# A helical minibinder against a DUF4326 domain protein

The target was a DUF4326 domain-containing protein from Actinomycetes, and the sequence used may represent a single domain of it. Its site consisted of loops that mixed basic side chains with prolines and aromatic residues.

Target sequence: MPERIQRKRTAGWRKPEGAIYVGRPTKWGSPFVVGALADRRYMGLVEQIVIEDRAHSVRLYRDWLANPATCFMTGFYAIHPRLLDLSELAGHDLACWCPLDQPCHADVLLEIANA

Starting binder sequence: NAMKRLVLRKLKRLLKSYDKASEELIEELRENRPDDVSEDELEEYDDFVEFLEDELFMIRNIMVNIIVSVENQ

In silico complex, binder last:
Amino acid sequence: MPERIQRKRTAGWRKPEGAIYVGRPTKWGSPFVVGALADRRYMGLVEQIVIEDRAHSVRLYRDWLANPATCFMTGFYAIHPRLLDLSELAGHDLACWCPLDQPCHADVLLEIANA
Amino acid sequence: NAMKRLVLRKLKRLLKSYDKASEELIEELRENRPDDVSEDELEEYDDFVEFLEDELFMIRNIMVNIIVSVENQ
């Protein structure tokens, strides 16, 4: 089963062969920064919300991948994800900086890519 | 329209080249993290690399928005 891996800054740490780094600046990075504003389109309305915490950021990332018009960072189009081919991630462990005991956008990528 | 298709092809090629270059730069910086400096200097180094990651990602998103705008023309 492909898993999420925490990338470390410690000396000697190396990303395992075959794992894919999914943080910024890669195309897999989440645009939903904790503390920033996001625009959310719902029922024909656009409302501006503050991204409150990591779990909130991850929920926005999931919604964005599923329905690109439903949410986006202020100043970005919601159709950004349609240039992504998540099949590229299938079968690969995914690396990011997030602690393994905290929500991470890589969890969403793992779920969708390996469904 | 042939002009639109040509522009899209070139913009997507540019984005692909940009992604390769930006990811290689960040990987090089992470691989060459200093190991014989103070913790304060390491924090400054890590903060600088994170700053670059964020700015390179922002530039990438602008390039994607341009591509999408052209597609919708």

The binder had 73 residues, forming two helices joined by a loop. Each candidate applied several swaps to the parent, meaning the best design up to that point. All structures and effects on binding described here came from a predictive model, not from experiments. Residues of the target are labelled as such, and all others belong to the binder.

## Helix contacts with the target loops

Candidate 1 carried E23→K/I67→L/V68→E. In the starting design, E23 rested against target T26, while I67 and V68 grazed target L83 and R82, respectively. The candidate scored far below the parent, and the model could not place it reliably. Reversing the charge at position 23 may have been unfavorable beside a basic target loop, although the other swaps could also have contributed.

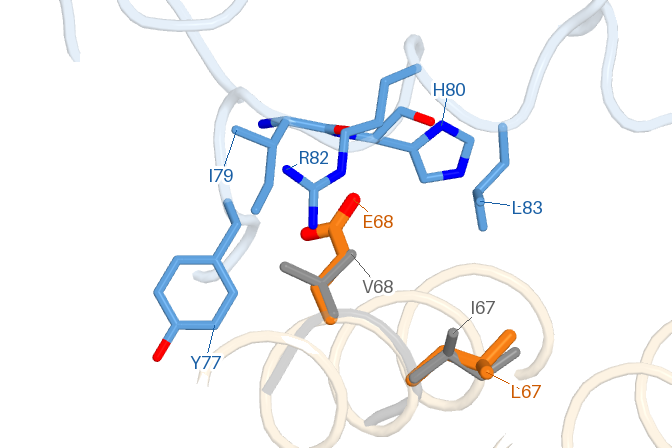
V68→E and I67→L overlaid on the parent's pose near target H80, R82 and L83, with old side chains gray, new ones orange and target residues blue. The close-ups each come from a single predicted structure, whose polar contacts are dashed; the discussion ignores those that don't recur across predictions.

Candidate 2 combined E23→N/E27→G/E53→D. E23 had touched target T26, E27 had formed a salt bridge with target R7, and E53 had lain against target R24 and P25. The set was predicted to diminish binding greatly, and no dependable complex emerged. Removing two acids probably reduced attraction to the basic site, and glycine may have loosened the first helix.

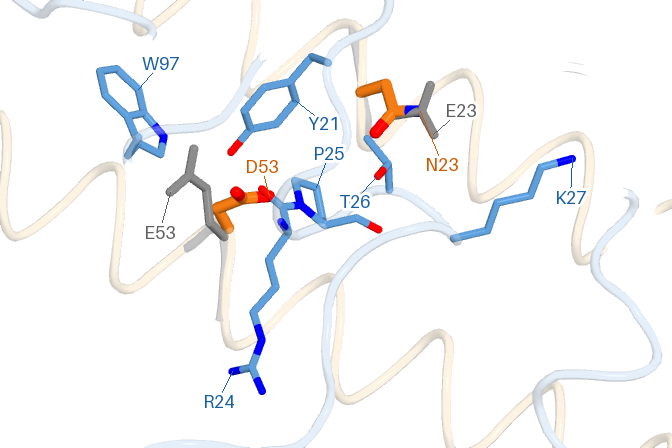
E53→D and E23→N overlaid on the parent's pose near target R24, P25 and T26.

## Around target R9 and Y77

Candidate 3 introduced R30→W/E50→D. R30, in the first helix, had contacted target W97 while sitting close to the like charge of target R9. E50, in the second helix, had no consistent partner. By the model, this candidate was far more likely to bind, and it became the parent. W30 lay against target R7, R9 and W97, and D50 formed a salt bridge with target R9. The pair plausibly replaced repulsion with attraction while supplying a flat ring for the arginines to lie on, but neither swap was tested alone.

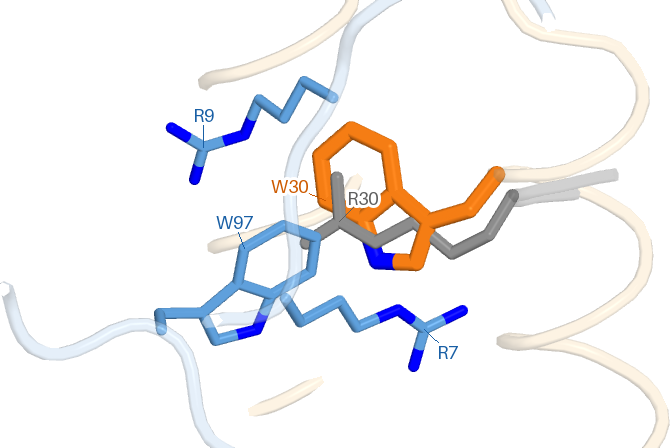
R30→W beside target R7, R9 and W97.

Candidate 4 carried R33→E/M58→Y. R33, in the connecting loop, had leaned on target R9 and hydrogen-bonded to its backbone, and M58 had brushed target Y77. The swaps were predicted to be strongly deleterious. Y58 made fuller contact with target Y77, but E33 scarcely reached target R9. The lost backbone bond may have mattered more than the opposite charge that glutamate offered.

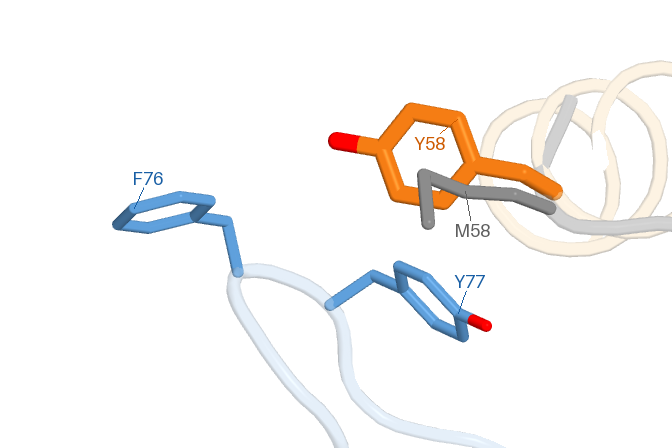
M58→Y beside target F76 and Y77.

In candidate 5, the swaps were S22→Q/I26→S/N61→L. I26 had sat against target P25, which S22 only grazed, and N61 had lightly touched target Y77, A78 and I79. It scored below the parent. Q22 engaged target P25 and L61 met target I79, but S26 hardly reached the proline, and the contacts of E23 with target T26 and E53 with target R24 disappeared. A small polar serine was probably a poor replacement for isoleucine against the nonpolar proline ring.

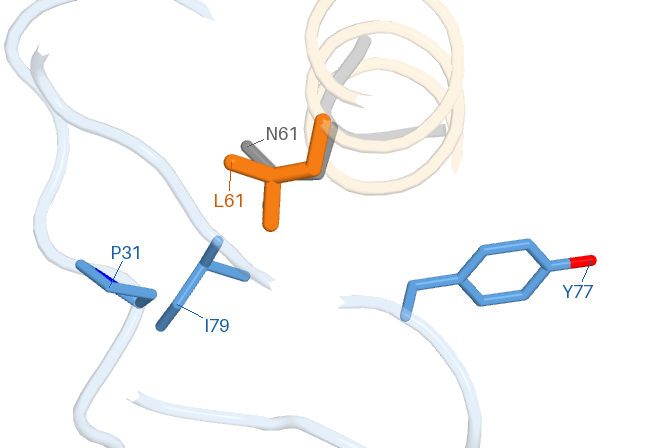
N61→L with target P31, Y77 and I79.

## The target loop from R24 to P31

Candidate 6 combined I26→A/D46→Y/F57→Q. I26 had contacted target P25, D46 had skimmed target R9, and F57 had spread across target R24, P25, G29, S30 and P31. The model judged it much less likely to bind and gave it no reliable placement. Losing two hydrophobic side chains around target P25 was a plausible cause.

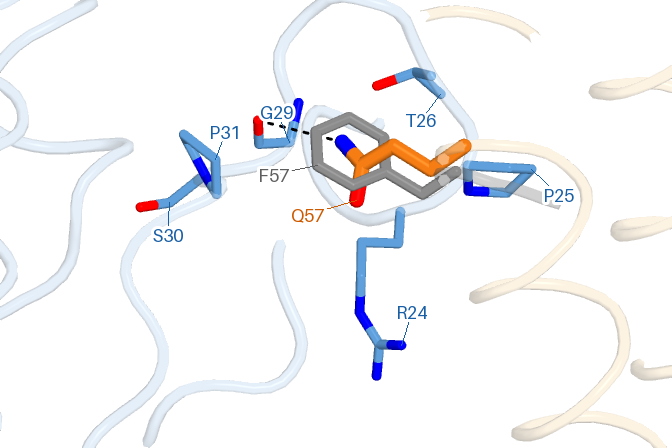
F57→Q with target R24, P25, G29, S30 and P31.

Candidate 7 introduced W30→Q/F57→T/M58→R. W30 had covered target R7, R9 and W97, F57 had lain along the target loop around P25, and M58 had just reached target Y77. It scored far below the parent, and its position on the target was uncertain. The loss of both aromatic surfaces, together with an added positive charge facing a basic site, could account for this.

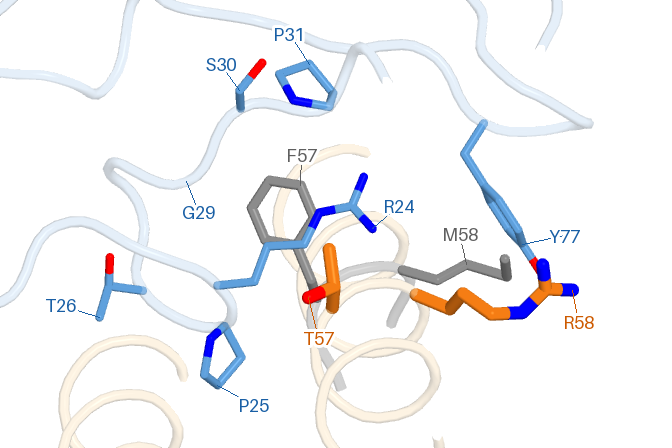
F57→T and M58→R with target R24, P25, P31 and Y77.

Candidate 8 carried E23→D/I26→K/N72→H. E23 and I26 had rested on target T26 and P25, respectively, and N72 had marginal contact with target R82. These swaps were predicted to diminish binding sharply, and the model settled on no trustworthy arrangement. Lysine at position 26 may have been doubly unsuitable, placing a charge against a proline and near basic target residues.

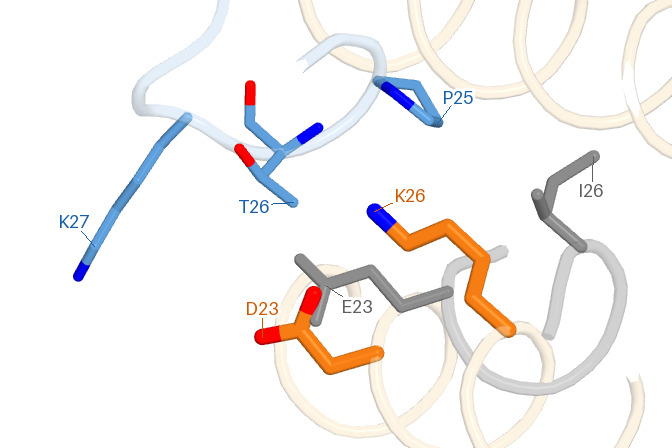
I26→K and E23→D beside target P25, T26 and K27.

Candidate 9 tested E27→V/D50→E/E53→F. In the parent, E27 grazed target R7, D50 paired with target R9, and E53 lay on target R24 and P25. The combination was predicted to be highly deleterious. F53 retained the contacts of E53, but neither V27 nor E50 held a partner, and W30 lost target R9 while gaining target Y21. As in the starting design, glutamate at position 50 made no salt bridge, suggesting that the shorter aspartate positioned its charge better.

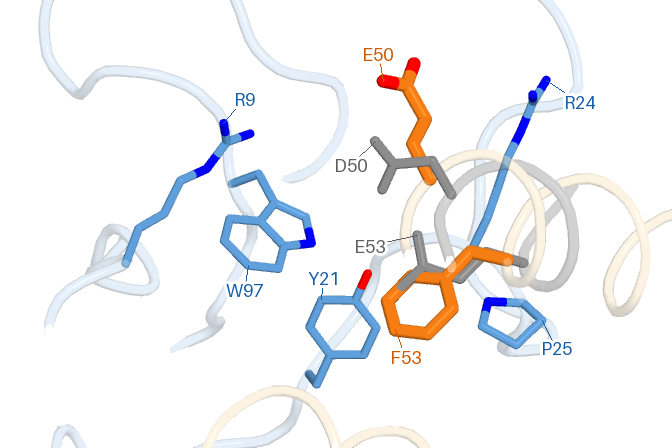
E53→F and D50→E with target R9, R24 and P25.

Candidate 10 combined V7→T/F57→S/N65→D. V7 had no regular target contact, F57 had spanned the target loop around P25, and N65 had hydrogen-bonded to target H80. It scored below the parent. S57 kept only target R24, whereas D65 retained the hydrogen bond, added another to the backbone of target A78, and nestled against target Y77, A78 and H80. Those gains may have partly offset the missing ring, since the decline was smaller than in the other candidates lacking F57.

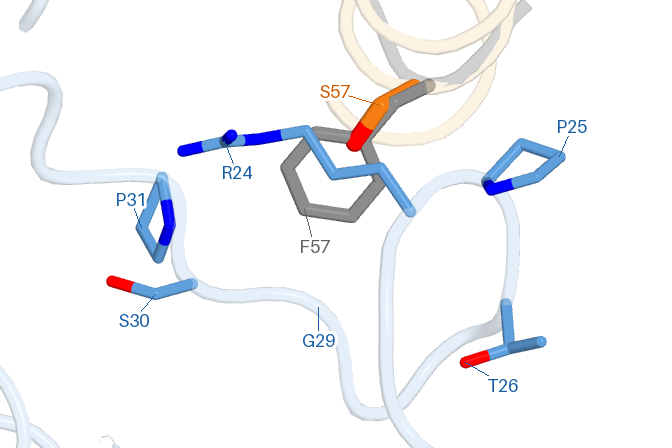
F57→S with target R24, P25, G29, S30 and P31.

## Target K27 and the stretch from F76 to L83

Candidate 11 introduced E28→K/R60→W/N72→D. E28 had no steady partner, R60 had lain against target K27, and N72 had brushed target R82. The set was predicted to boost binding, and it became the parent. W60 kept the contact with target K27, D72 formed a salt bridge with target R82, and K28 remained unengaged. Elsewhere, D19 gained contact with target K27, including a backbone hydrogen bond, and E31 reached target R14. Removing a positive charge beside a lysine and adding an acid beside an arginine could both have helped.

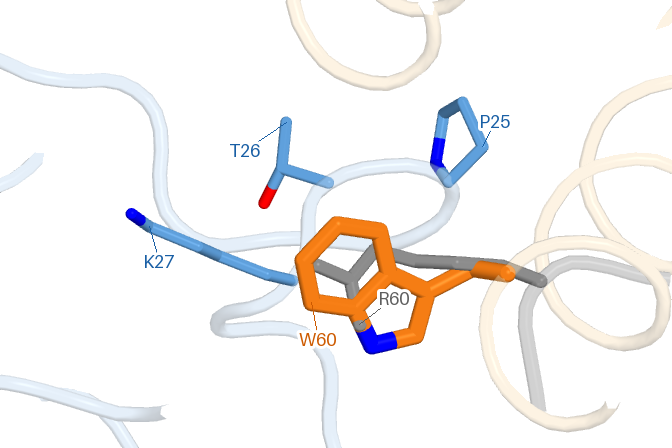
R60→W beside target P25, T26 and K27.

Candidate 12 carried V7→T/D36→E/N61→F. Of the original residues, only N61 had engaged the target, through a hydrogen bond to the backbone of target F76. By the model, the candidate was less likely to bind. F61 met target W64 and I79, but the hydrogen bond was gone, and D54 and F57 both lost touch with target F76. Together with the earlier leucine variant, this suggested that position 61 suited a small polar side chain better than a hydrophobic one.

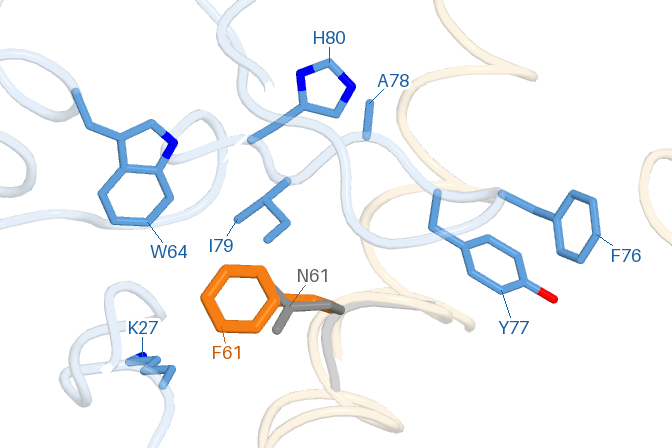
N61→F with target W64, F76, Y77 and I79.

In candidate 13, the swaps were D19→N/D54→A/L56→V. D19 had bonded to the backbone of target K27, D54 had formed a salt bridge with target R24 and touched target F76, and L56 had rested on target P25. It scored far below the parent and could not be positioned with confidence. The likely costs were the removal of two acids, one of them in a salt bridge, and a shorter, less helix-friendly side chain at position 56.

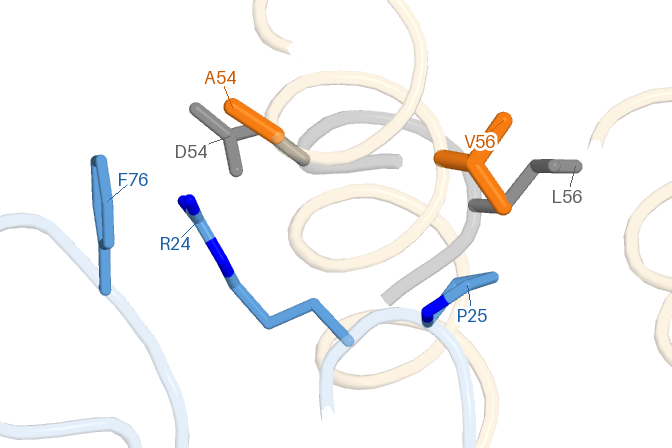
D54→A and L56→V with target R24, P25 and F76.

Candidate 14 paired D19→E/N65→D. D19 had held target K27, while N65 had touched target Y77 and hydrogen-bonded to target H80 and the backbone of target A78. The pair was predicted to be roughly neutral, so the parent was retained. D65 preserved both bonds and fitted more closely against target A78 and H80, but E19 only skimmed target K27. A gain and a loss may have cancelled, or both swaps may have mattered little.

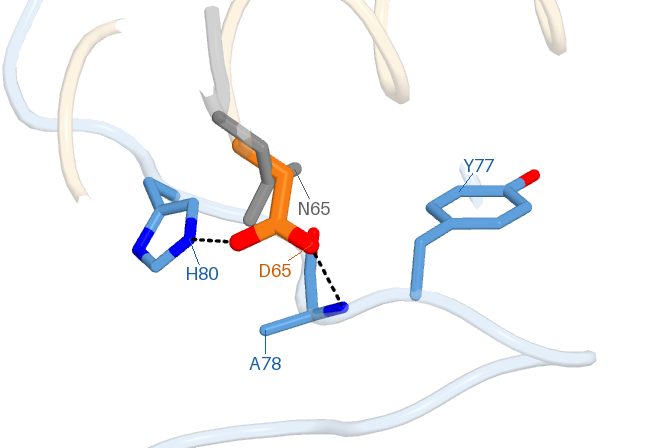
N65→D beside target Y77, A78 and H80.

## The surfaces facing target P25 and Y77

Candidate 15 combined E53→A/M58→E/N65→D. E53 had lain on target R24 and P25, M58 had touched target F76, and N65 had engaged target Y77, A78 and H80. The swaps were predicted to be beneficial and were carried forward. A53 kept the contacts of E53, E58 met target Y77, and D65 repeated its close fit. K12 and W60 also reached target L83, although contacts with target F76 were lost. Alanine may have steadied the helix while sufficing to cover the target loop. Because N65→D had also appeared in a neutral candidate and a lower-scoring one, it could not be credited alone.

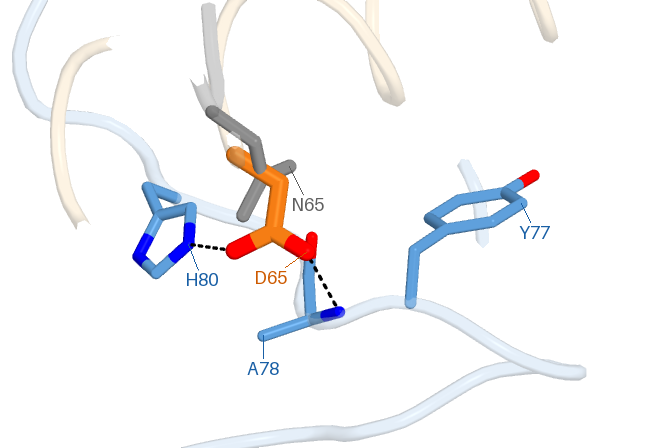
N65→D with target Y77, A78 and H80.

Candidate 16 introduced K12→Y/E23→G/I62→L, at positions that had contacted target L83, T26 and Y77, respectively. The model found it far less likely to bind. Y12 and L62 kept their predecessors' partners, but G23 merely grazed target P25. A53 came away from target R24 and P25, and W30 from target R9. Glycine may have removed a supporting contact and made the first helix more flexible, shifting the wider interface.

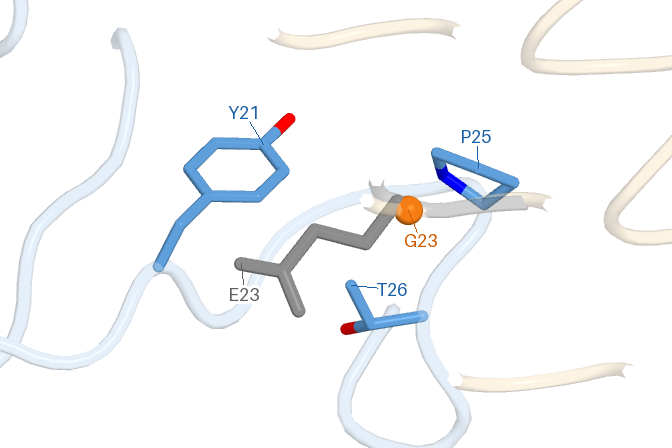
E23→G beside target Y21, P25 and T26.

## The whole interface

The best design was candidate 15, which differed from the start by E28→K/R30→W/E50→D/E53→A/M58→E/R60→W/N65→D/N72→D. It scored far above the starting design, and its interface was predicted with confidence.

Final binder sequence: NAMKRLVLRKLKRLLKSYDKASEELIEKLWENRPDDVSEDELEEYDDFVDFLADELFEIWNIMVDIIVSVEDQ

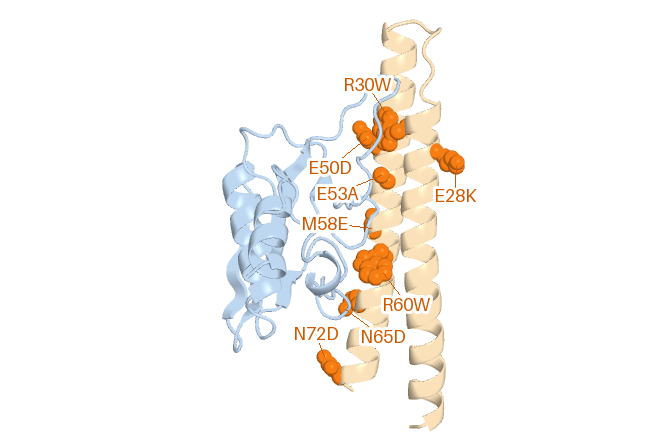
The whole final complex, with the target pale blue, the binder pale orange and side chains that differ from the start shown as orange spheres.

The predictions favored a binder that met the target's arginines with acids: E27 for target R7, D46 and D50 for target R9, D54 for target R24, and E71 and D72 for target R82. Length appeared to matter as well as charge, since aspartate made interactions at positions 19 and 50 that glutamate did not. Among these charges, the model favored hydrophobic surfaces, with W30 against target R9 and W97, W60 against target K27 and L83, and I26, L56 and F57 around target P25. R33 and D65 supplied hydrogen bonds to the target backbone, position 61 did best as a small polar residue, and alanine sufficed at position 53.

The predictions disfavored candidates that added positive charge near the basic loops, shrank I26 or F57 or made them polar, replaced E23 or R33, or put glycine in the first helix. Because every swap was made alongside others, these preferences remained inferences from combinations.